# Substitutions in a nanobody against a HicB family protein from Acaryochloris marina

Target sequence: MKYKGYESVVEFDANDQIFFGRVLGIRDVIAFDGQTADELKQSFHNVIDDYLADCQQVGKDPSQSK

Starting nanobody, numbered sequentially along the chain: DVQLQESGGGSVQAGGSLTLSCTASGLVSIIGNVGWYRQAPGKERELIATITRRGITLYKDSVQGRFIITRDNTGDNTKSTVTLQMNRLKPEDTAVYYCNTIGTPTGPGTWGQGTRVTVSS

Folding the sequences together gives this model.
Amino acid sequence: MKYKGYESVVEFDANDQIFFGRVLGIRDVIAFDGQTADELKQSFHNVIDDYLADCQQVGKDPSQSK
Amino acid sequence: DVQLQESGGGSVQAGGSLTLSCTASGLVSIIGNVGWYRQAPGKERELIATITRRGITLYKDSVQGRFIITRDNTGDNTKSTVTLQMNRLKPEDTAVYYCNTIGTPTGPGTWGQGTRVTVSS
Repeated sequence: MKYKGYESVVEFDANDQIFFGRVLGIRDVIAFDGQTADELKQSFHNVIDDYLADCQQVGKDPSQSK
Repeated sequence: DVQLQESGGGSVQAGGSLTLSCTASGLVSIIGNVGWYRQAPGKERELIATITRRGITLYKDSVQGRFIITRDNTGDNTKSTVTLQMNRLKPEDTAVYYCNTIGTPTGPGTWGQGTRVTVSS
């Protein structure tokens, strides 16, 4: 999935029956999950928005995926 | 807003262990994804470990296999604690450690003051 220049990969955990993802190509370790594809997409957007806001608060340049 | 408070920092010799805790204040409903960050003097704050709402974990390579992030969800989500177990500590792990929420629907969390970890050789 792509959002605001960030890319993610998605996996399914059959044991817990959840979708989860991680953001690619950045130093920080950002993960998210969802029980449906729509929830997972919203979760991805939320973690990126919060990451960008957190970086601004602490004066950190956000890493970007290429 | 959800505020998380860090505790459990201290001084330890290399090879030692510490357990950090992250407890919610303010809204006590569901705490979403939580990340542990650290910041050494003169360096950027880095996100080193995360646990998703449903318990999926991801670690930076520098801490993988030494640090363990866990969460205690009581099932009804009335109280949540996120824990960072730090094992085989090294002097380069010396930093102020922070926890914060990641990807909450109500917006970004508020940073706490952190908990200091000092690892001496």

All structures and changes in binding described here are computational predictions, not laboratory measurements.

## Round 1: G103Y/P108T

When G103Y/P108T is introduced into the starting design, predicted binding declines sharply. In the binder's CDR3, G103 hydrogen-bonds through its backbone to target D50, and P108 rests on target A53. Y103 contacts target N46 instead, T108 finds no stable partner, and the neighboring T104 also loses its bond to D50. The loop's hold on this helix appears disrupted, though either substitution could be responsible. The starting design remains the running best.

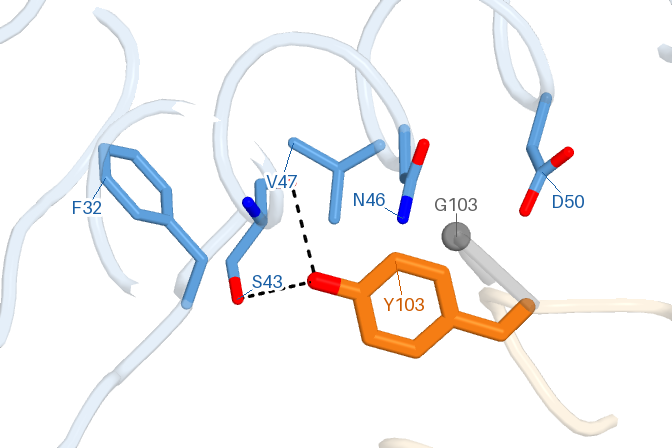
G103Y near target N46, V47 and D50, with the old side chain gray, the new one orange and target residues blue. In every panel, a dashed line is a polar contact in that particular model; the text follows the consensus of the predictions, so the two can differ.

## Round 2: T52N

In terms of binding, T52N is predicted to make the binder far inferior to the running best. T52 in CDR2 lies against target strand residues A31, F32 and D33 and hydrogen-bonds to D33. With asparagine, no reliable complex is obtained. Since both residues are small and polar, the site may depend on threonine's branched shape and the placement of its hydroxyl.

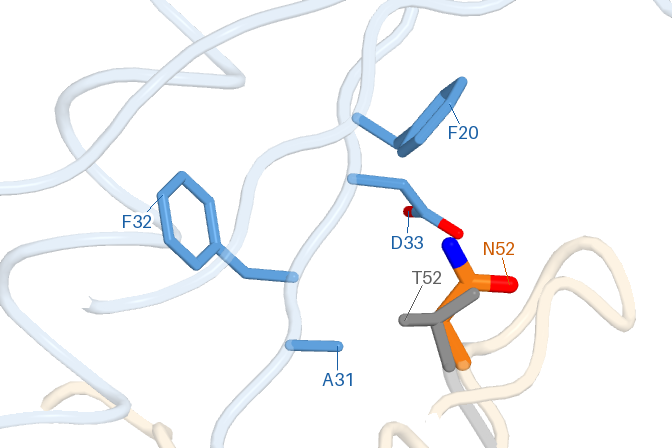
T52N, overlaid on the earlier pose, with target A31, F32 and D33.

## Round 3: N33Y/R54T

N33Y/R54T reads as a large loss for predicted binding, and the variant has no dependable placement. Binder N33 in CDR1 only grazes the target, whereas R54 in CDR2 contacts target I18, D33 and Q35 and forms salt bridges with D33 and E39. Threonine lacks that reach and charge, and tyrosine may crowd position 33, but the effects cannot be separated.

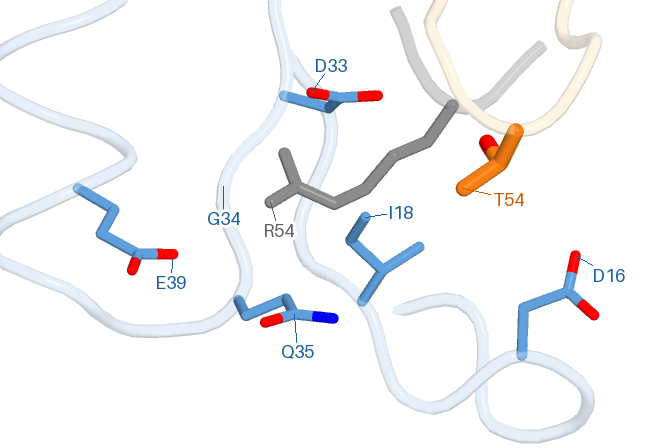
R54T with target I18, D33, Q35 and E39.

## Round 4: R54Y

When R54Y enters the running best, predicted binding improves. Tyrosine gives up the salt bridges but keeps the backbone hydrogen bond to target D33. It lies across target I18, D33, G34, Q35 and E39 and hydrogen-bonds to E39. A broad ring with a polar tip seems to suit this patch better than a flexible positive charge, even though binder W111 loses its hydrogen bond to target Q57. The variant becomes the running best.

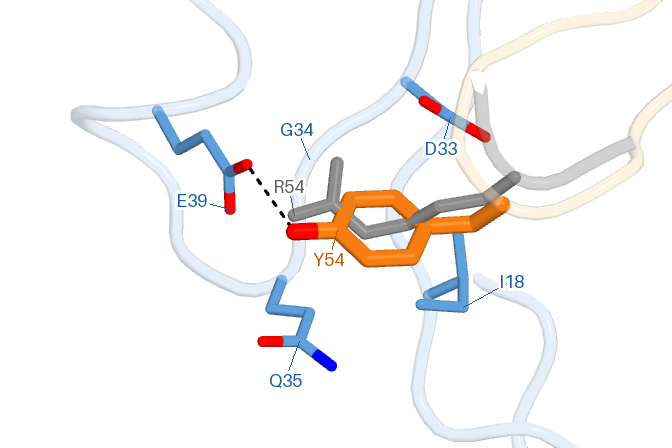
R54Y with target I18, D33, G34, Q35 and E39.

## Round 5: I102Y/T104Y

For target binding, I102Y/T104Y is expected to make the binder superior to the running best. Binder Y102 keeps isoleucine's contact with target V47 and adds a hydrogen bond to the backbone of target A31, bridging helix and strand. Position 104 trades a backbone bond to target D50 for packing against target Q42 and N46. Elsewhere, binder L47 gains a backbone bond with target V29, and binder R53 a salt bridge with target E39. The longer side chains plausibly improve the fit, and both are carried forward without individual credit.

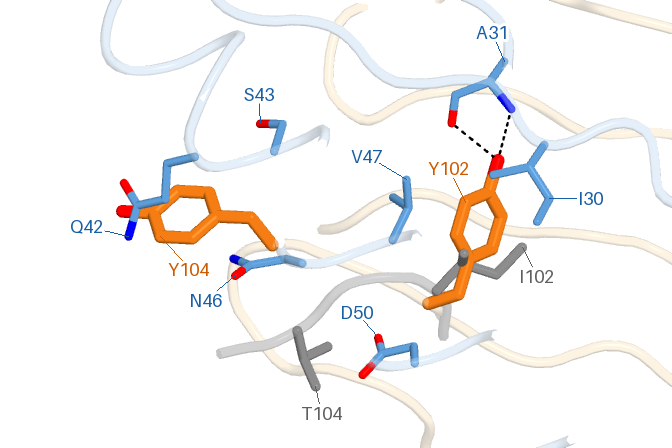
I102Y/T104Y with target A31, Q42, N46, V47 and D50.

## Round 6: T52R/Y59V/Y104M

T52R/Y59V/Y104M amounts to a major predicted loss, with no credible bound arrangement. Arginine replaces the binder's compact T52 against target A31 to D33, and methionine replaces the ring on target Q42 and N46. Binder Y59 only brushes target V29. Crowding at 52 is plausible, but this combination cannot establish it.

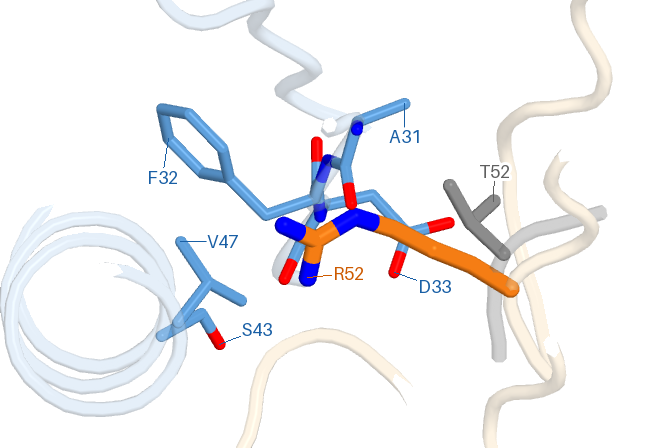
T52R, overlaid on the earlier pose, with target A31, F32 and D33.

## Round 7: T50R/Y54T/G107K

When T50R/Y54T/G107K is introduced, predicted binding falls steeply and the complex cannot be placed reliably. The binder loses its Y54 ring and the hydrogen bond to target E39. Long, charged side chains also replace binder T50, which sits on target A31, and G107, which skims target D50. Both lost packing and added bulk could contribute.

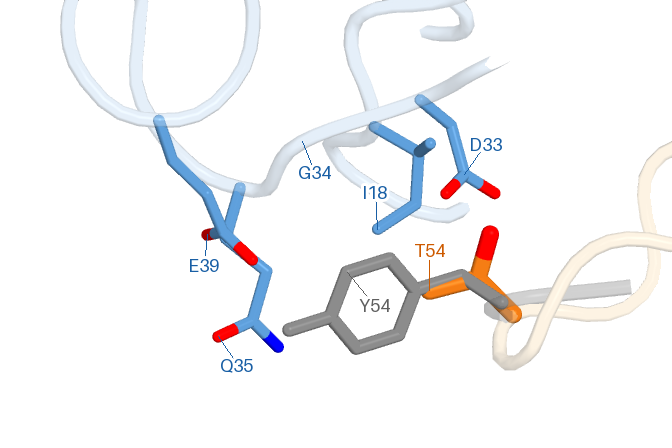
Y54T, overlaid on the earlier pose, with target I18, D33, Q35 and E39.

## Round 8: G103S

In binding terms, G103S is computed to leave the binder inferior to the running best. Serine preserves the backbone bond to target D50 and adds contact with target N46 and V47, so lost contacts do not explain the decline. Together with round 1, this suggests that the loop needs glycine's small size or backbone freedom beside the helix.

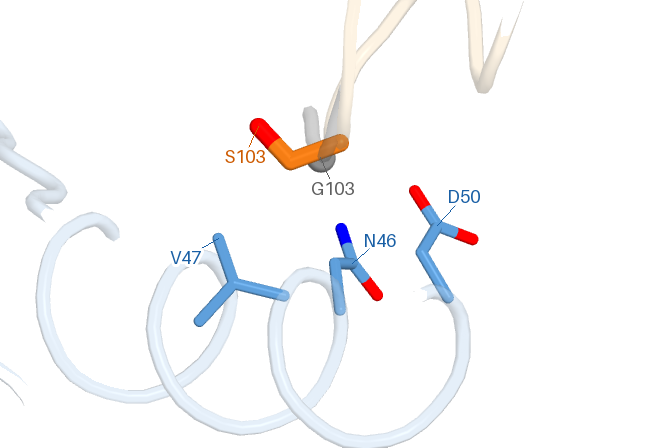
G103S with target N46, V47 and D50.

## Round 9: T52R

On this evidence, T52R alone is a large loss for predicted binding, again without a trustworthy pose. It could therefore account for round 6 by itself. Although target D33 offers an opposite charge, arginine, like asparagine, probably cannot reproduce threonine's close fit and hydrogen bond against the strand.

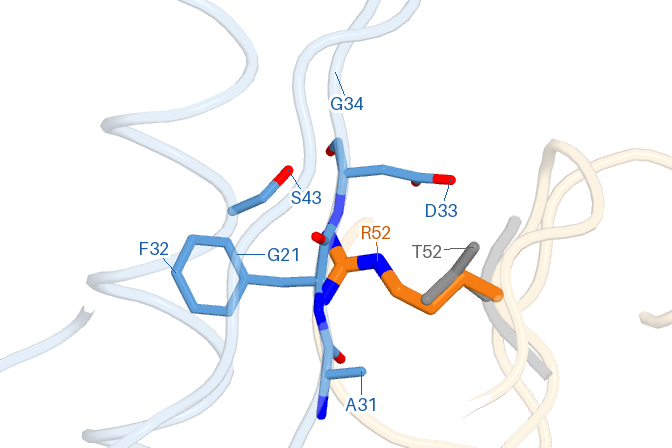
T52R, overlaid on the earlier pose, with target A31, F32, D33 and G34.

## Round 10: N33R/L58W/Y59F

When N33R/L58W/Y59F is added to the running best, predicted binding drops markedly, and no convincing complex emerges. Binder L58 in CDR2 nestles against target R22, V29 and A31, while N33 and Y59 make only glancing contact. Tryptophan or arginine may overfill the space along the strand, but no substitution is isolated.

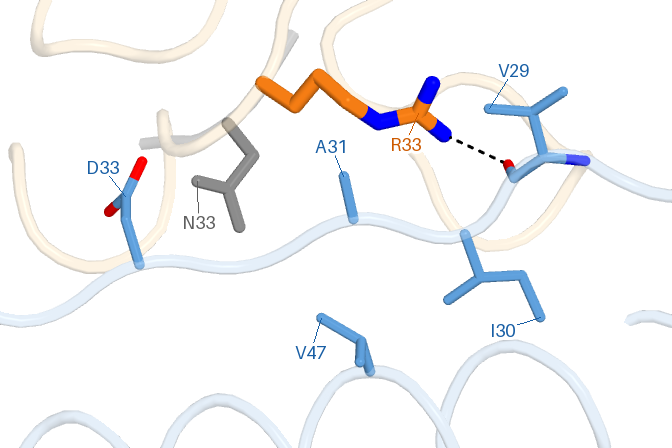
N33R with target V29, A31, D33 and V47.

## Round 11: T52F/Y54R/Y104T

As a binder, the T52F/Y54R/Y104T variant is predicted to be far inferior to the running best, and its placement is unresolved. R54 and T104 restore residues that were compatible with a bound pose in the starting design. Suspicion thus falls mainly on F52, which is bulky and cannot make threonine's hydrogen bond to target D33, although the reversions may add to the loss.

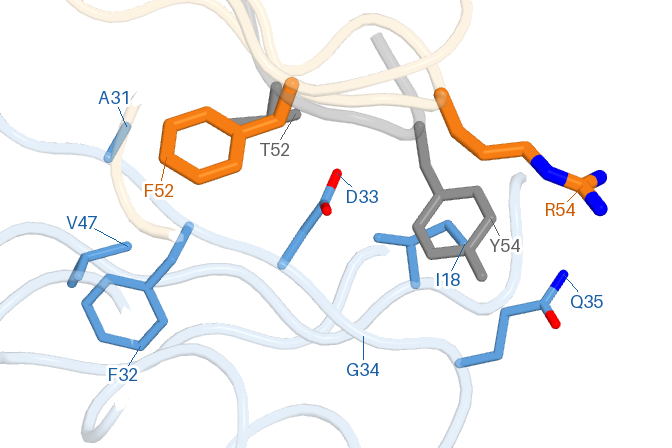
T52F and Y54R, overlaid on the earlier pose, with target I18, A31, F32, D33 and Q35.

## Round 12: N33F/G55H/Y102V

N33F/G55H/Y102V registers as a large predicted loss. Binder F33 gains packing against target F32, S43 and V47, while H55, like glycine, scarcely reaches target D33. V102 still touches target V47 but cannot bond to the A31 backbone, and the backbone bond between binder L47 and target V29 also disappears. The added hydrophobic contact apparently does not compensate for the lost hydrogen bonds.

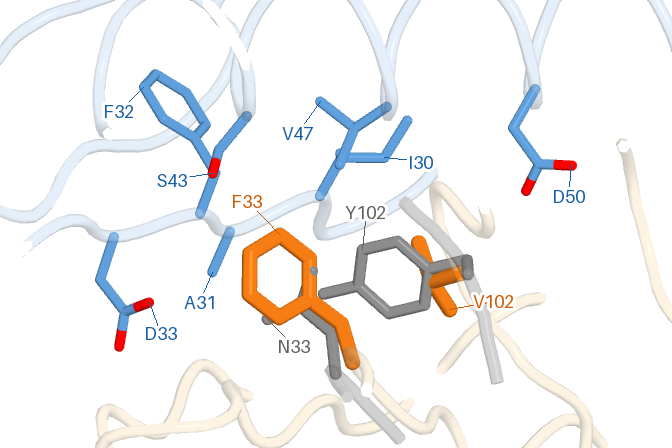
N33F and Y102V with target A31, F32, S43 and V47.

## Round 13: R53G/Y54N

When R53G/Y54N is introduced, predicted binding declines. Glycine removes the binder's salt bridge to target E39. N54 contacts target I18 and hydrogen-bonds to D33, but no longer covers G34, Q35 or E39. Both CDR2 links to E39 vanish together, a likely cause that cannot be assigned to one substitution.

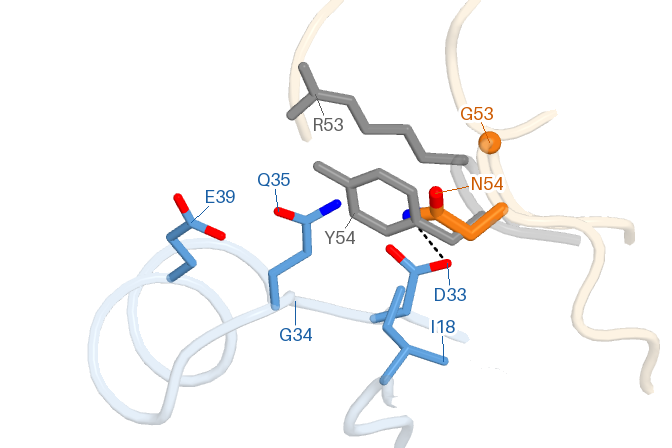
R53G/Y54N with target I18, D33, Q35 and E39.

## Round 14: G32S/I56V/P105R

With respect to binding, G32S/I56V/P105R is predicted to make the binder superior to the running best. Binder position 32 has no stable target contact before or after, and V56 retains isoleucine's packing on target F20. The clearest change is in CDR3, where proline had no steady partner and R105 lies against target D50 and forms a salt bridge with target D54. That salt bridge is lost from binder R45, while G103 gains a backbone bond to target N46. Arginine plausibly complements this acidic helix face, though its effect is not isolated. All three substitutions are carried forward.

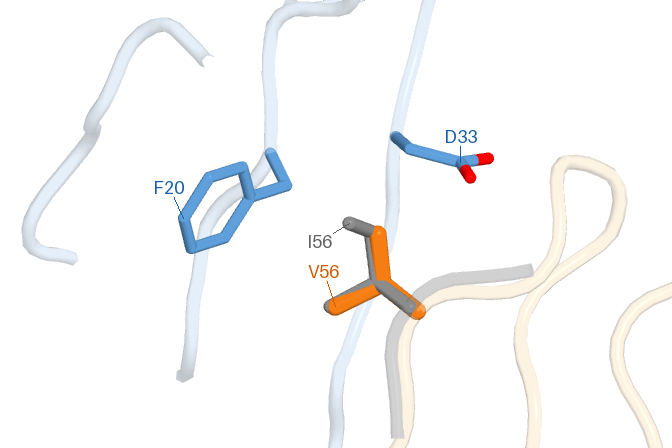
I56V with target F20 and D33.

## Round 15: T50V/Y59E/R105G

Taken together, T50V/Y59E/R105G is a loss for predicted binding. Binder V50 still rests on target A31, and E59 remains marginal to target V29. G105 forfeits the salt bridge to target D54, while binder residues 105 to 107 form backbone bonds to target D50. These new bonds appear insufficient, consistent with a useful role for R105, although the other substitutions may matter.

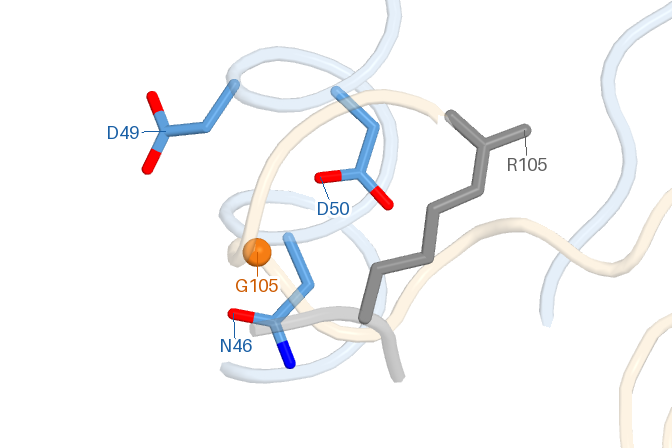
R105G, with the old binder overlaid on the new pose, near target N46, D49 and D50.

## Round 16: Y54F/G103R/Y104F

When Y54F/G103R/Y104F is introduced, predicted binding declines greatly. Binder F54 keeps most of tyrosine's packing but loses contact with target E39, including the hydrogen bond. R103 retains the backbone bond to target D50 but not to N46, and binder R105 disengages from target D50 and D54. Position 104 touches the target only lightly with either ring. The missing hydroxyl at 54 and the bulk at 103 are both plausible causes.

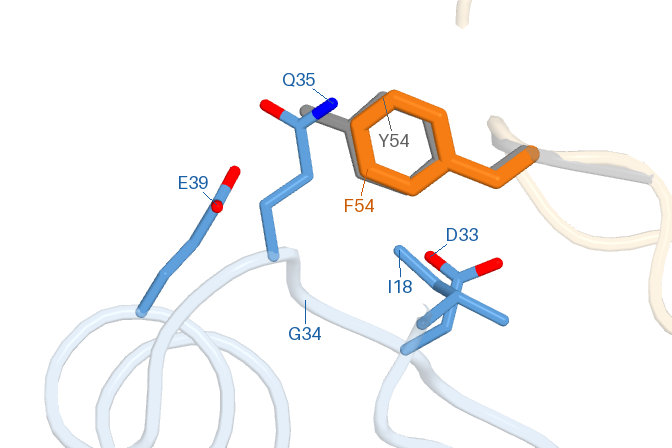
Y54F with target I18, D33, G34, Q35 and E39.

## Final design and target preferences

The best design overall comes from round 14 and carries G32S/R54Y/I56V/I102Y/T104Y/P105R. It is predicted to bind far better than the starting design, with a confidently modelled interface.

Final sequence: DVQLQESGGGSVQAGGSLTLSCTASGLVSIISNVGWYRQAPGKERELIATITRYGVTLYKDSVQGRFIITRDNTGDNTKSTVTLQMNRLKPEDTAVYYCNTYGYRTGPGTWGQGTRVTVSS

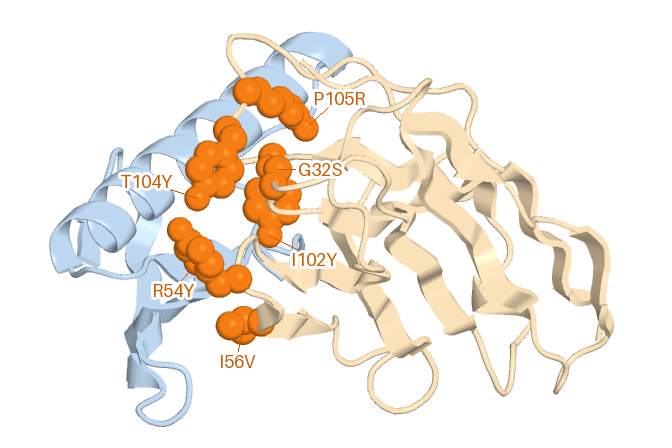
The final complex, with the target pale blue, the binder pale orange and side chains that differ from the start as orange spheres.

Along the target's strands, the predictions favor threonine at binder position 52, bonded to target D33, and tyrosine at 54, spanning target I18 and Q35 and bonded to E39. Modest side chains at binder 50, 56 and 58 cover target A31, F20 and V29, while framework L47 pairs with the V29 backbone. Along the helix, they favor tyrosine at binder 102 to link target V47 with A31, glycine at 103 to bond to target N46 and D50, and arginine at 105 to meet target D54. The evidence for 102 and 105 comes only from combined substitutions, and the individual roles of binder S32, V56 and Y104 are uncertain.

The predictions most directly disfavor replacing binder T52 or G103. Bulky residues at binder 33 and short ones at 54 also fare poorly, though only in combinations. Added contact or an opposite charge is not enough in itself, and the favored side chains are those that fit while preserving the hydrogen bonds to both strand and helix.